# Mutating a minibinder against a bacterial cupin

A phenylalanine sits on a loop of our target, a cupin from Gammaproteobacteria. Next to it run strands that offer a binder valines, a glutamate and a lysine. We follow a 67-residue helical minibinder at this site as a script tries mutations, each on the best design so far. Every structure and binding outcome here comes from computation, with nothing measured in a lab.

The target sequence: MSKITVPSVTSDGNNPSYFSEKVIELEGTPERMLSAQQQAENFRLRTSEPGYFSDWHTAGDPTLLVVLSGVVEIELRDSSKKVFSKGHMFVAEDYMDEETVTDEQHGHRARVLGFEPLHVLHLKLSVRT

The starting binder: SSPADRVVEFIVSVAPKEQELEPFAFLADYTEKELKMVLDALIKQHGDNPDVQFVIEYLRMLIKEKQ

A model of the two together, with the target as the first chain:
């Protein structure tokens, strides 16, 4: 049995956004390993110029981001940071519980690092209700 | 700020906590010219900072590999 680990930016609604991981199981033969099928809502392609900056925000709806080229930095409120570049992906699924909306410790910042534009696939996995 | 400066900001923020090369693996995809721009900025701004010396050495190694 094989696995793919996908980094995530998540929250439990009450606590600050934090980095975590999702483990996706693969089954099959070495020539053809597949995960279970997963439903998705829609997708968008995105490009952003070097130096693009998106200030504190949450994902809202869970979204898989697949980096096709360029480098994106994700920063959390505790100043921890991760970068994702060509061939990497992550899930952004942090959110604020409406009953605790006053917590300014939620969210993440995103910045395009380096010299090339960022090209990303945004795959919306679901819609929060 | 320049692209090199933004990369330096990432290095200085992460290196003290992560004393490992894995967070900086994205640098290997940069060109020799880009690596030199980052290295020059890092040395100029933080050359005396012991926490980033291993990244300075990594940048030098990557530049040598591109030559």
């Amino acid at each position: 049995m094989s696995k793919i680990t996908v980094p995530s930016v998540t929250s439990d609604g009450n606590n600050p956004s934090y980095f975590s991981e999702k483990v996706i199981e693969l089954e099959g033969t070495p020539e053809r390993m597949l995960s279970a099928q997963q439903q998705a809502e829609n997708f968008r392609l995105r490009t952003s110029e070097p130096g693009y900056f998106s200030d504190w925000h949450t994902a809202g709806d869970p979204t898989l981001l697949v980096v096709l080229s360029g480098v994106v930095e994700i920063e959390l409120r505790d100043s921890s940071k991760k970068v994702f570049s060509k061939g990497h992906m992550f899930v952004a699924e942090d959110y604020m519980d409406e009953e605790t909306v006053t917590d300014e410790q939620h969210g993440h910042r995103a910045r395009v690092l380096g010299f090339e534009p960022l090209h990303v696939l945004h795959l919306k996995l679901s819609v929060r209700t | 700020s320049s692209p090199a400066d933004r990369v330096v900001e990432f290095i200085v923020s992460v290196a003290p906590k992560e004393q490992e090369l894995e967070p900086f693996a994205f640098l290997a995809d940069y060109t020799e010219k880009e690596l030199k721009m980052v290295l020059d900025a890092l040395i100029k701004q933080h050359g005396d900072n012991p926490d980033v010396q291993f990244v300075i050495e990594y940048l030098r190694m990557l530049i040598k590999e591109k030559q």

That phenylalanine is the target's F115. In the starting model it is surrounded by the binder's P3 from helix 1, Y30 from a loop, and E34, M37 and V38 from helix 3. The binder's F10, S13 and F26 meet the neighboring strands.

## Step 1: F26M

The binder's F26, on helix 2, rests against the target's V71 and V83. With methionine in its place, predicted affinity falls.

M26 reaches the same valines, though the binder's R6 loses touch with the target's G51. A flexible chain probably covers this hydrophobic patch less well than a broad, rigid ring. F26 stays.

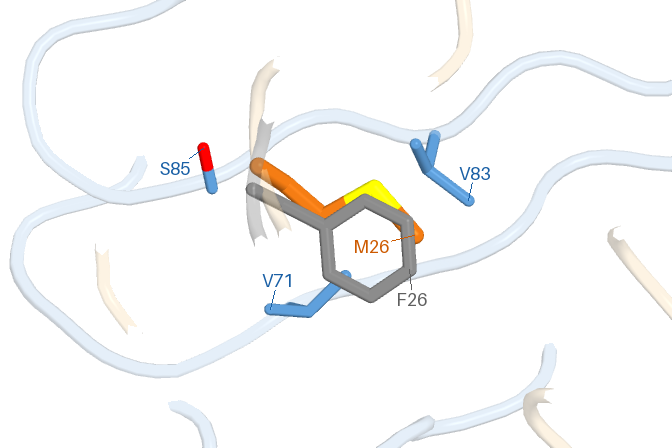
F26M beside the target's V71, V83 and S85, with the old side chain in gray, the new one in orange and target residues in blue. The close-ups each come from a single predicted structure, whose polar contacts are dashed; the text counts only contacts that most of the models share.

## Step 2: E34V

On helix 3, the binder's E34 lies against the target's F115. Swapping it for valine is predicted to be harmful, and the mutation is dropped.

V34 still touches the ring, but the binder's Y30 and V38 no longer do, and R6 leaves the target's G51. Valine branches right next to the backbone, and that bulk may nudge its neighbors away from F115.

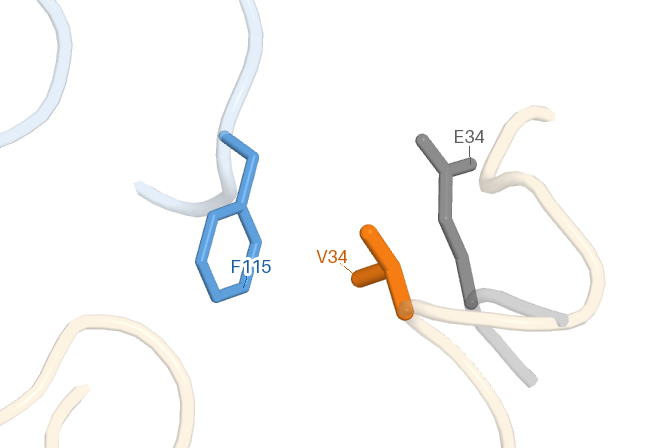
E34V next to the target's F115.

## Step 3: F10L

The binder's F10 extends from helix 1 to the target's E73, K81, V83 and L113. When it becomes leucine, predicted affinity falls sharply.

The model no longer places the binder with confidence, so there are no new contacts to trust. Leucine is hydrophobic too, but likely lacks the reach and flat face needed to span these residues. F10 is retained.

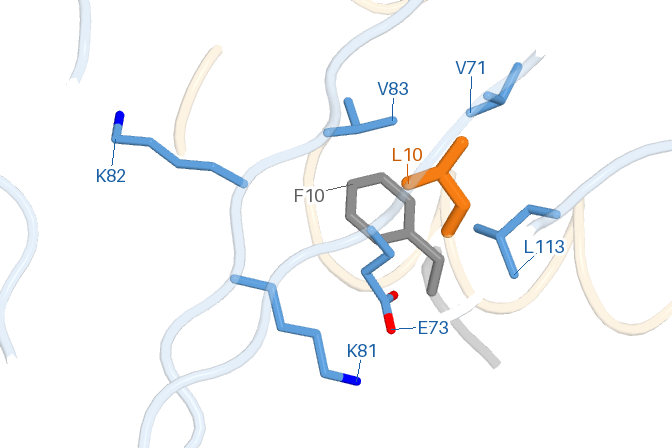
F10L among the target's V71, E73, K81, K82, V83 and L113.

## Step 4: E34G

Glycine removes the side chain that the binder's E34 lays against the target's F115. This is predicted to be harmless, though with no gain it is not adopted.

G34 only grazes F115. The binder's Y30 picks up the target's G114, while R6 loses G51. The glutamate's contact seems dispensable, which suggests that valine's trouble came from its shape.

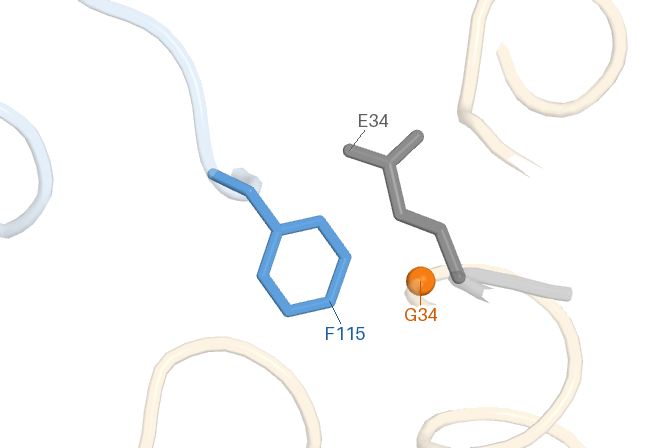
E34G with the target's F115.

## Step 5: F10Y

Tyrosine adds a hydroxyl to the binder's F10, the ring that meets the target's E73, K81, V83 and L113. The modelled interaction gets stronger, and this becomes the best design so far.

Y10 touches the same residues, so the contacts alone don't explain the gain. A ring with a polar tip plausibly suits a spot where hydrophobic V83 and L113 border charged E73 and K81, although no new hydrogen bond is identified.

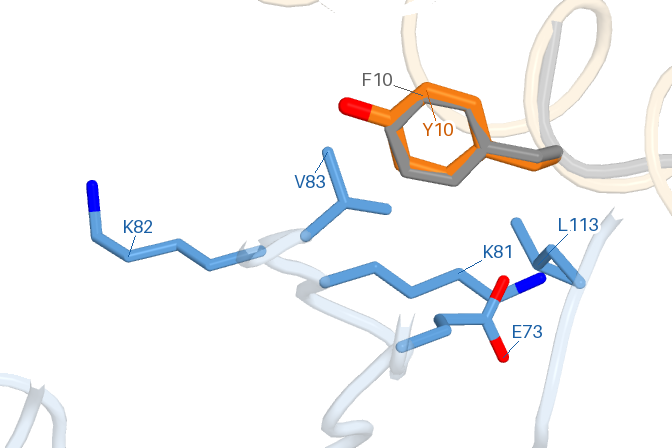
F10Y among the target's E73, K81, K82, V83 and L113.

## Step 6: R6L

The binder's R6, on helix 1, touches the target's G51. Leucine here leaves predicted affinity about where it was, so arginine stays.

L6 leans on the target's R111 instead. Apparently neither the positive charge nor the G51 contact is essential.

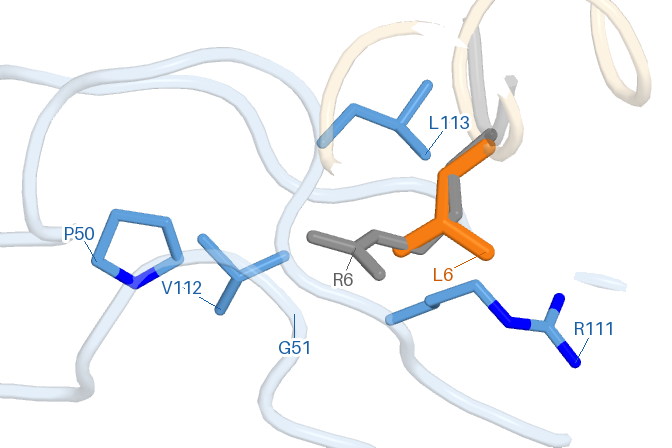
R6L near the target's P50, G51, R111, V112 and L113.

## Step 7: E34Q

In the best design so far, the binder's E34 touches the target's F115 and sits near another negative charge, the target's E116. A change to glutamine is predicted to be tolerated, without benefit, and is not carried forward.

Q34 keeps the F115 contact and removes the pairing of like charges. That repulsion was probably mild, perhaps because water screens it.

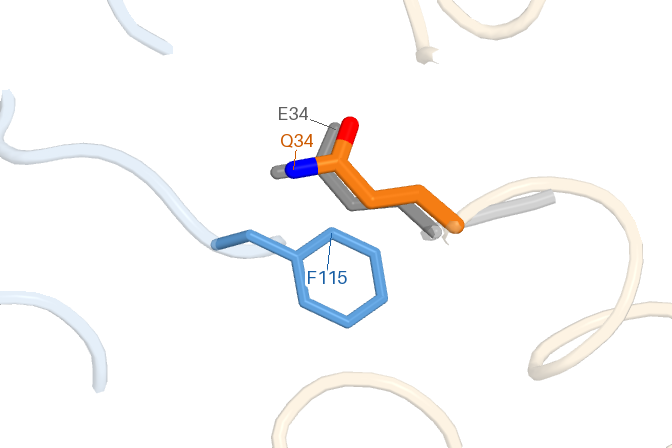
E34Q alongside the target's F115.

## Step 8: V38E

The binder's V38, one turn further along helix 3, also contacts the target's F115. Glutamate here is predicted to be severely damaging, and V38 remains.

No reliable bound arrangement emerges. The likely cause is a charge forced into a hydrophobic cluster, where it would shed water without finding a partner. Position 34 accommodates glutamate beside the same ring, so the exact location seems to matter.

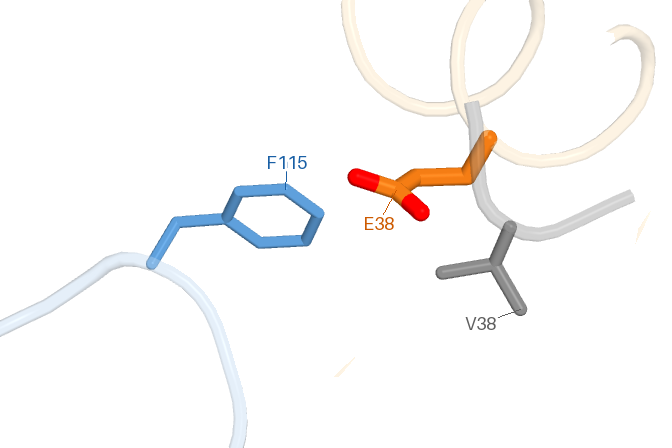
V38E by the target's F115, with the variant overlaid on the earlier design's pose.

## Step 9: V7I

The binder's V7, on helix 1, only brushes the target's G114. With isoleucine, predicted affinity rises, and V7I joins F10Y in the best design so far.

I7 makes full contact with G114. Glycine has no side chain, leaving its backbone open to approach, and isoleucine's extra carbon probably fills a small gap there.

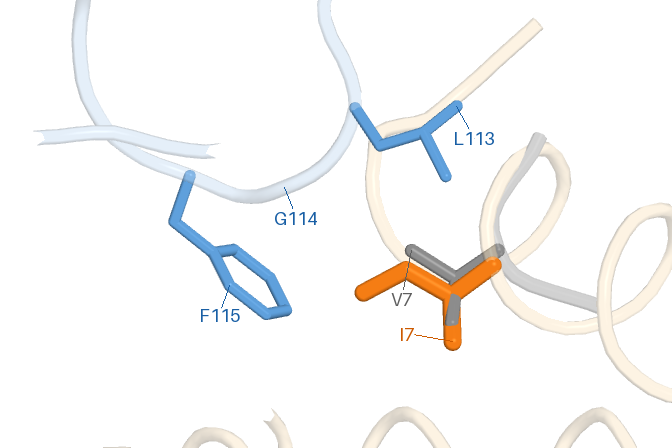
V7I facing the target's L113, G114 and F115.

## Step 10: Y30F

The binder's loop residue Y30 sits against the target's F115. Removing its hydroxyl to give phenylalanine is predicted to be advantageous, and the mutation is kept.

F30 holds on to F115 and also reaches the target's V71, while the binder's E34 lies close to E116. Both of the ring's partners are hydrophobic, so it may settle in better without a polar tip. This reverses the swap in step 5, where the ring had charged neighbors.

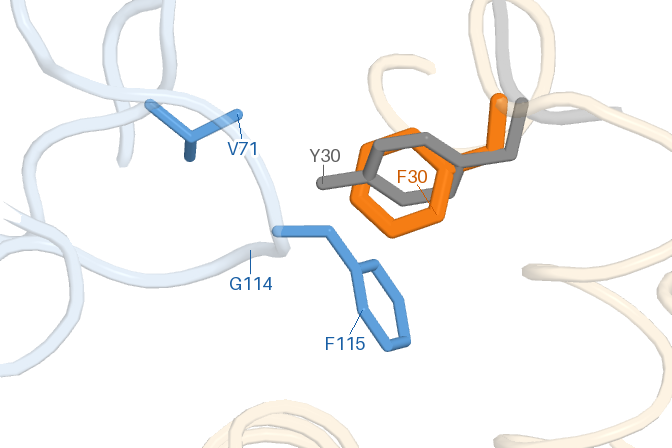
Y30F with the target's V71, G114 and F115.

## Step 11: F26P

Proline replaces the binder's F26, the helix 2 ring covering the target's V71 and V83. The modelled interaction gets much weaker, so F26 is kept.

P26 touches V83 and S85 but misses V71. Elsewhere, the binder's F30 gains the target's G114 and P3 loses it. As with methionine, the aromatic cover is gone, and proline may also distort the helix.

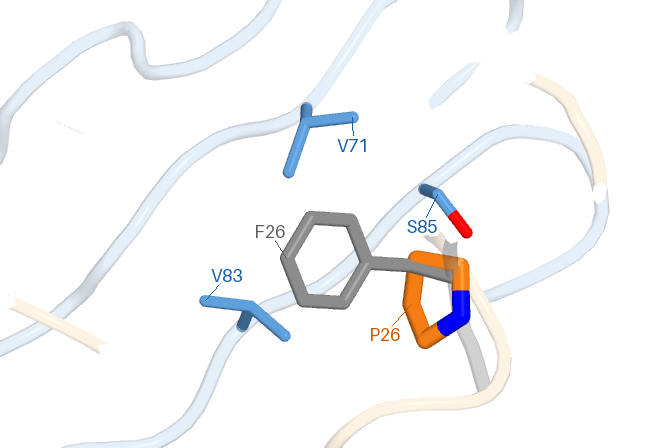
F26P beside the target's V71, V83 and S85.

## Step 12: Y10P

The binder's Y10 spans the target's E73, K81, V83 and L113. With proline there, predicted affinity is far lower, and the variant is discarded.

The binder's placement becomes uncertain. Proline lacks both the ring's reach and the backbone NH that a mid-helix residue uses for hydrogen bonding, and either loss could be responsible.

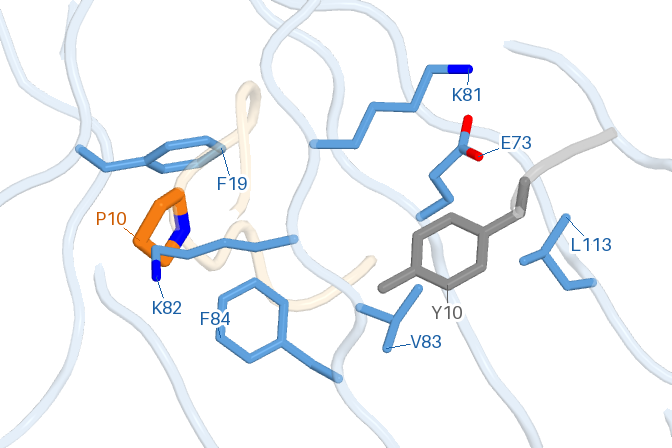
Y10P overlaid on the earlier design's pose, with the target's F19, E73, K81, K82, V83, F84 and L113.

## Step 13: P3A

At the start of helix 1, the binder's P3 touches the target's G114 and F115. Alanine makes little difference to predicted affinity and is not adopted.

A3 retains only F115. The binder's I7 shifts from G114 to L113, and R6 meets the target's R111 and hydrogen bonds to the backbone of V112. These small rearrangements may offset one another.

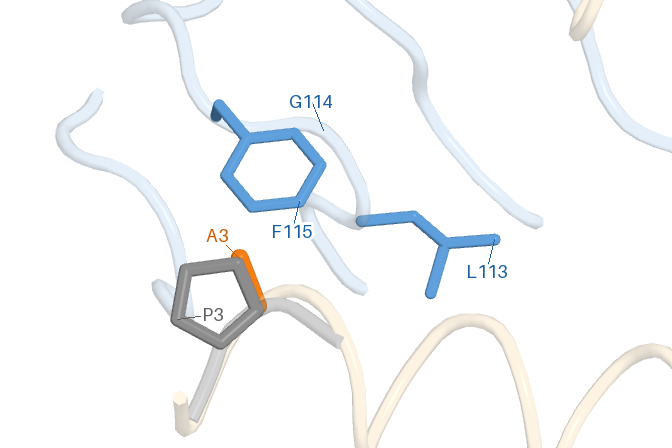
P3A near the target's L113, G114 and F115.

## Step 14: R6V

This time the binder's R6, which contacts the target's G51, becomes valine. Predicted affinity is lower, so R6 stays.

V6 touches the target's R111 and L113. The binder's F26 gains L113, F30 trades V71 for G114, and P3 loses G114. Since leucine was tolerated on an earlier design, the lost charge is an unlikely cause. Valine's short, branched shape may seat helix 1 less well.

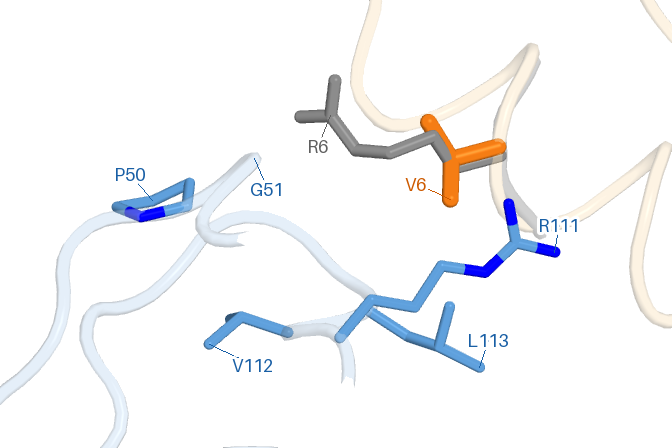
R6V near the target's P50, G51, R111, V112 and L113.

## Step 15: D29E

The binder's D29, on helix 2, scarcely reaches the target's S85. Lengthening it to glutamate leaves the modelled interaction essentially unchanged, and D29 remains.

E29 forms a hydrogen bond with S85. The binder's I7 moves to the target's L113 and F115, and both I7 and P3 lose G114. A hydrogen bond at the rim may add little because water can satisfy the same groups.

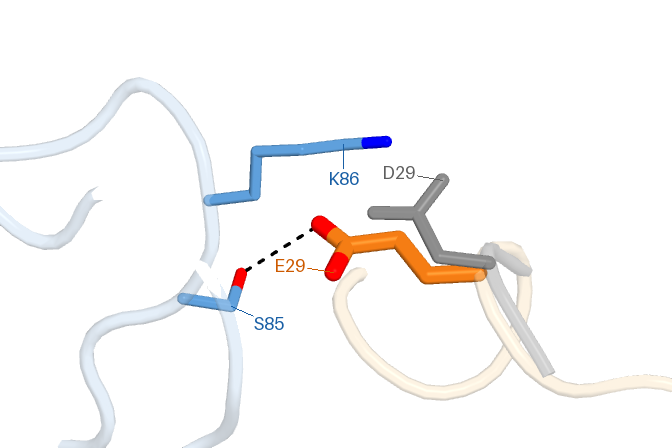
D29E by the target's S85 and K86.

## Step 16: Y10R

Arginine takes the place of the binder's Y10 among the target's E73, K81, V83 and L113. Predicted affinity falls steeply, and tyrosine stays.

R10 forms a salt bridge with E73 and touches V83, but gives up K81 and L113. The binder's S13 also loses its close fit against K81, and P3 leaves G114. The charge pair apparently cannot replace the ring's broad coverage.

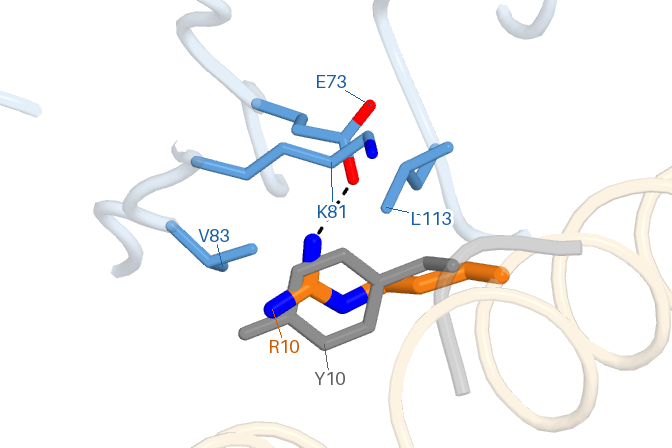
Y10R among the target's E73, K81, V83 and L113.

## Step 17: P3K

The binder's P3, in contact with the target's G114 and F115, is changed to lysine. The mutation is predicted to be harmless but no improvement, so it is left behind.

K3 lies against the target's P50 and F115. The binder's R6 loses G51, V14 loses K81, and F30 exchanges V71 for G114. With alanine also tolerated, this helix end looks permissive, probably because side chains can reach solvent.

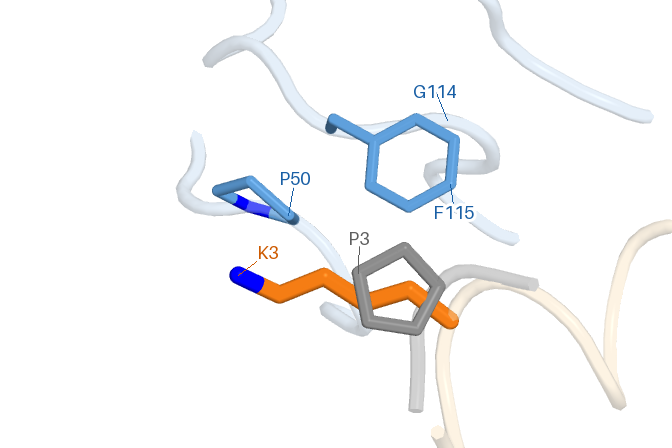
P3K with the target's P50, G114 and F115.

## Step 18: Y10K

Lysine is tried in place of the binder's Y10, again facing the target's E73, K81, V83 and L113. The modelled interaction becomes far weaker, and Y10 is retained.

The prediction yields no dependable binding geometry. Lysine could in principle pair with E73, but like every other non-aromatic residue tried here, it offers no broad ring, which is the likely problem.

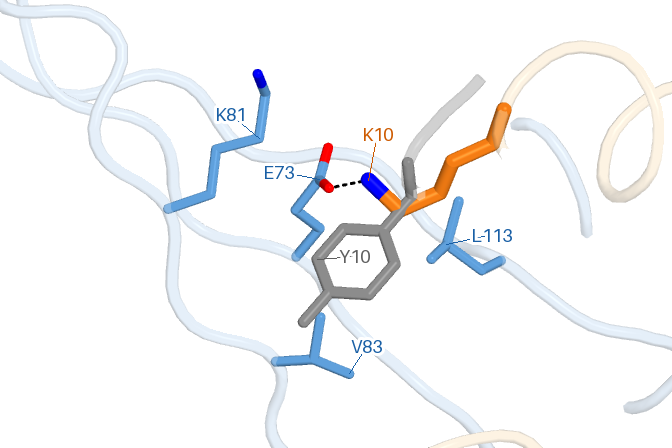
Y10K among the target's E73, K81, V83 and L113.

## Step 19: D29N

Asparagine removes the charge from the binder's D29, which just skims the target's S85. Predicted affinity holds about steady, and the mutation is not kept.

N29 is just as marginal a contact. Together with D29E, this suggests that neither charge nor length matters much here.

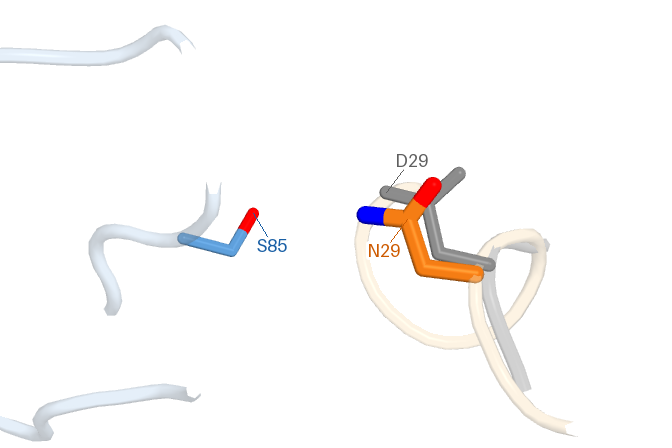
D29N next to the target's S85.

## The final design: V7I/F10Y/Y30F

The best design overall carries V7I/F10Y/Y30F. Its predicted affinity is far higher than the starting binder's, and its interface is modelled with confidence.

The final sequence: SSPADRIVEYIVSVAPKEQELEPFAFLADFTEKELKMVLDALIKQHGDNPDVQFVIEYLRMLIKEKQ

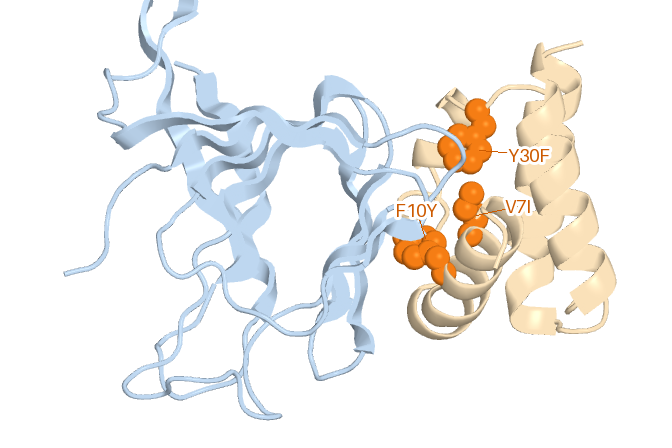
The whole final complex, with the target in pale blue, the binder in pale orange and the side chains that differ from the start as orange spheres.

## What this target wants

Over the target's strands, the predictions favor aromatic rings. Binder position 10 is especially demanding: tyrosine does best across E73, K81, V83 and L113, followed by phenylalanine. At position 26, phenylalanine is preferred for covering V71 and V83.

Around the target's loop, they favor closely fitting hydrophobic side chains: isoleucine at binder position 7 against G114, phenylalanine at 30 touching V71 and F115, and valine at 38 against F115. The binder's M37 also contacts F115, and S13 hydrogen bonds to K81, but neither was varied.

Binder positions 3, 6, 29 and 34 allow more freedom, although no mutation there improved predicted affinity. The predictions argue against valine at 6 or 34, glutamate at 38, proline at 10 or 26, and giving up the ring at 10, even in exchange for a salt bridge.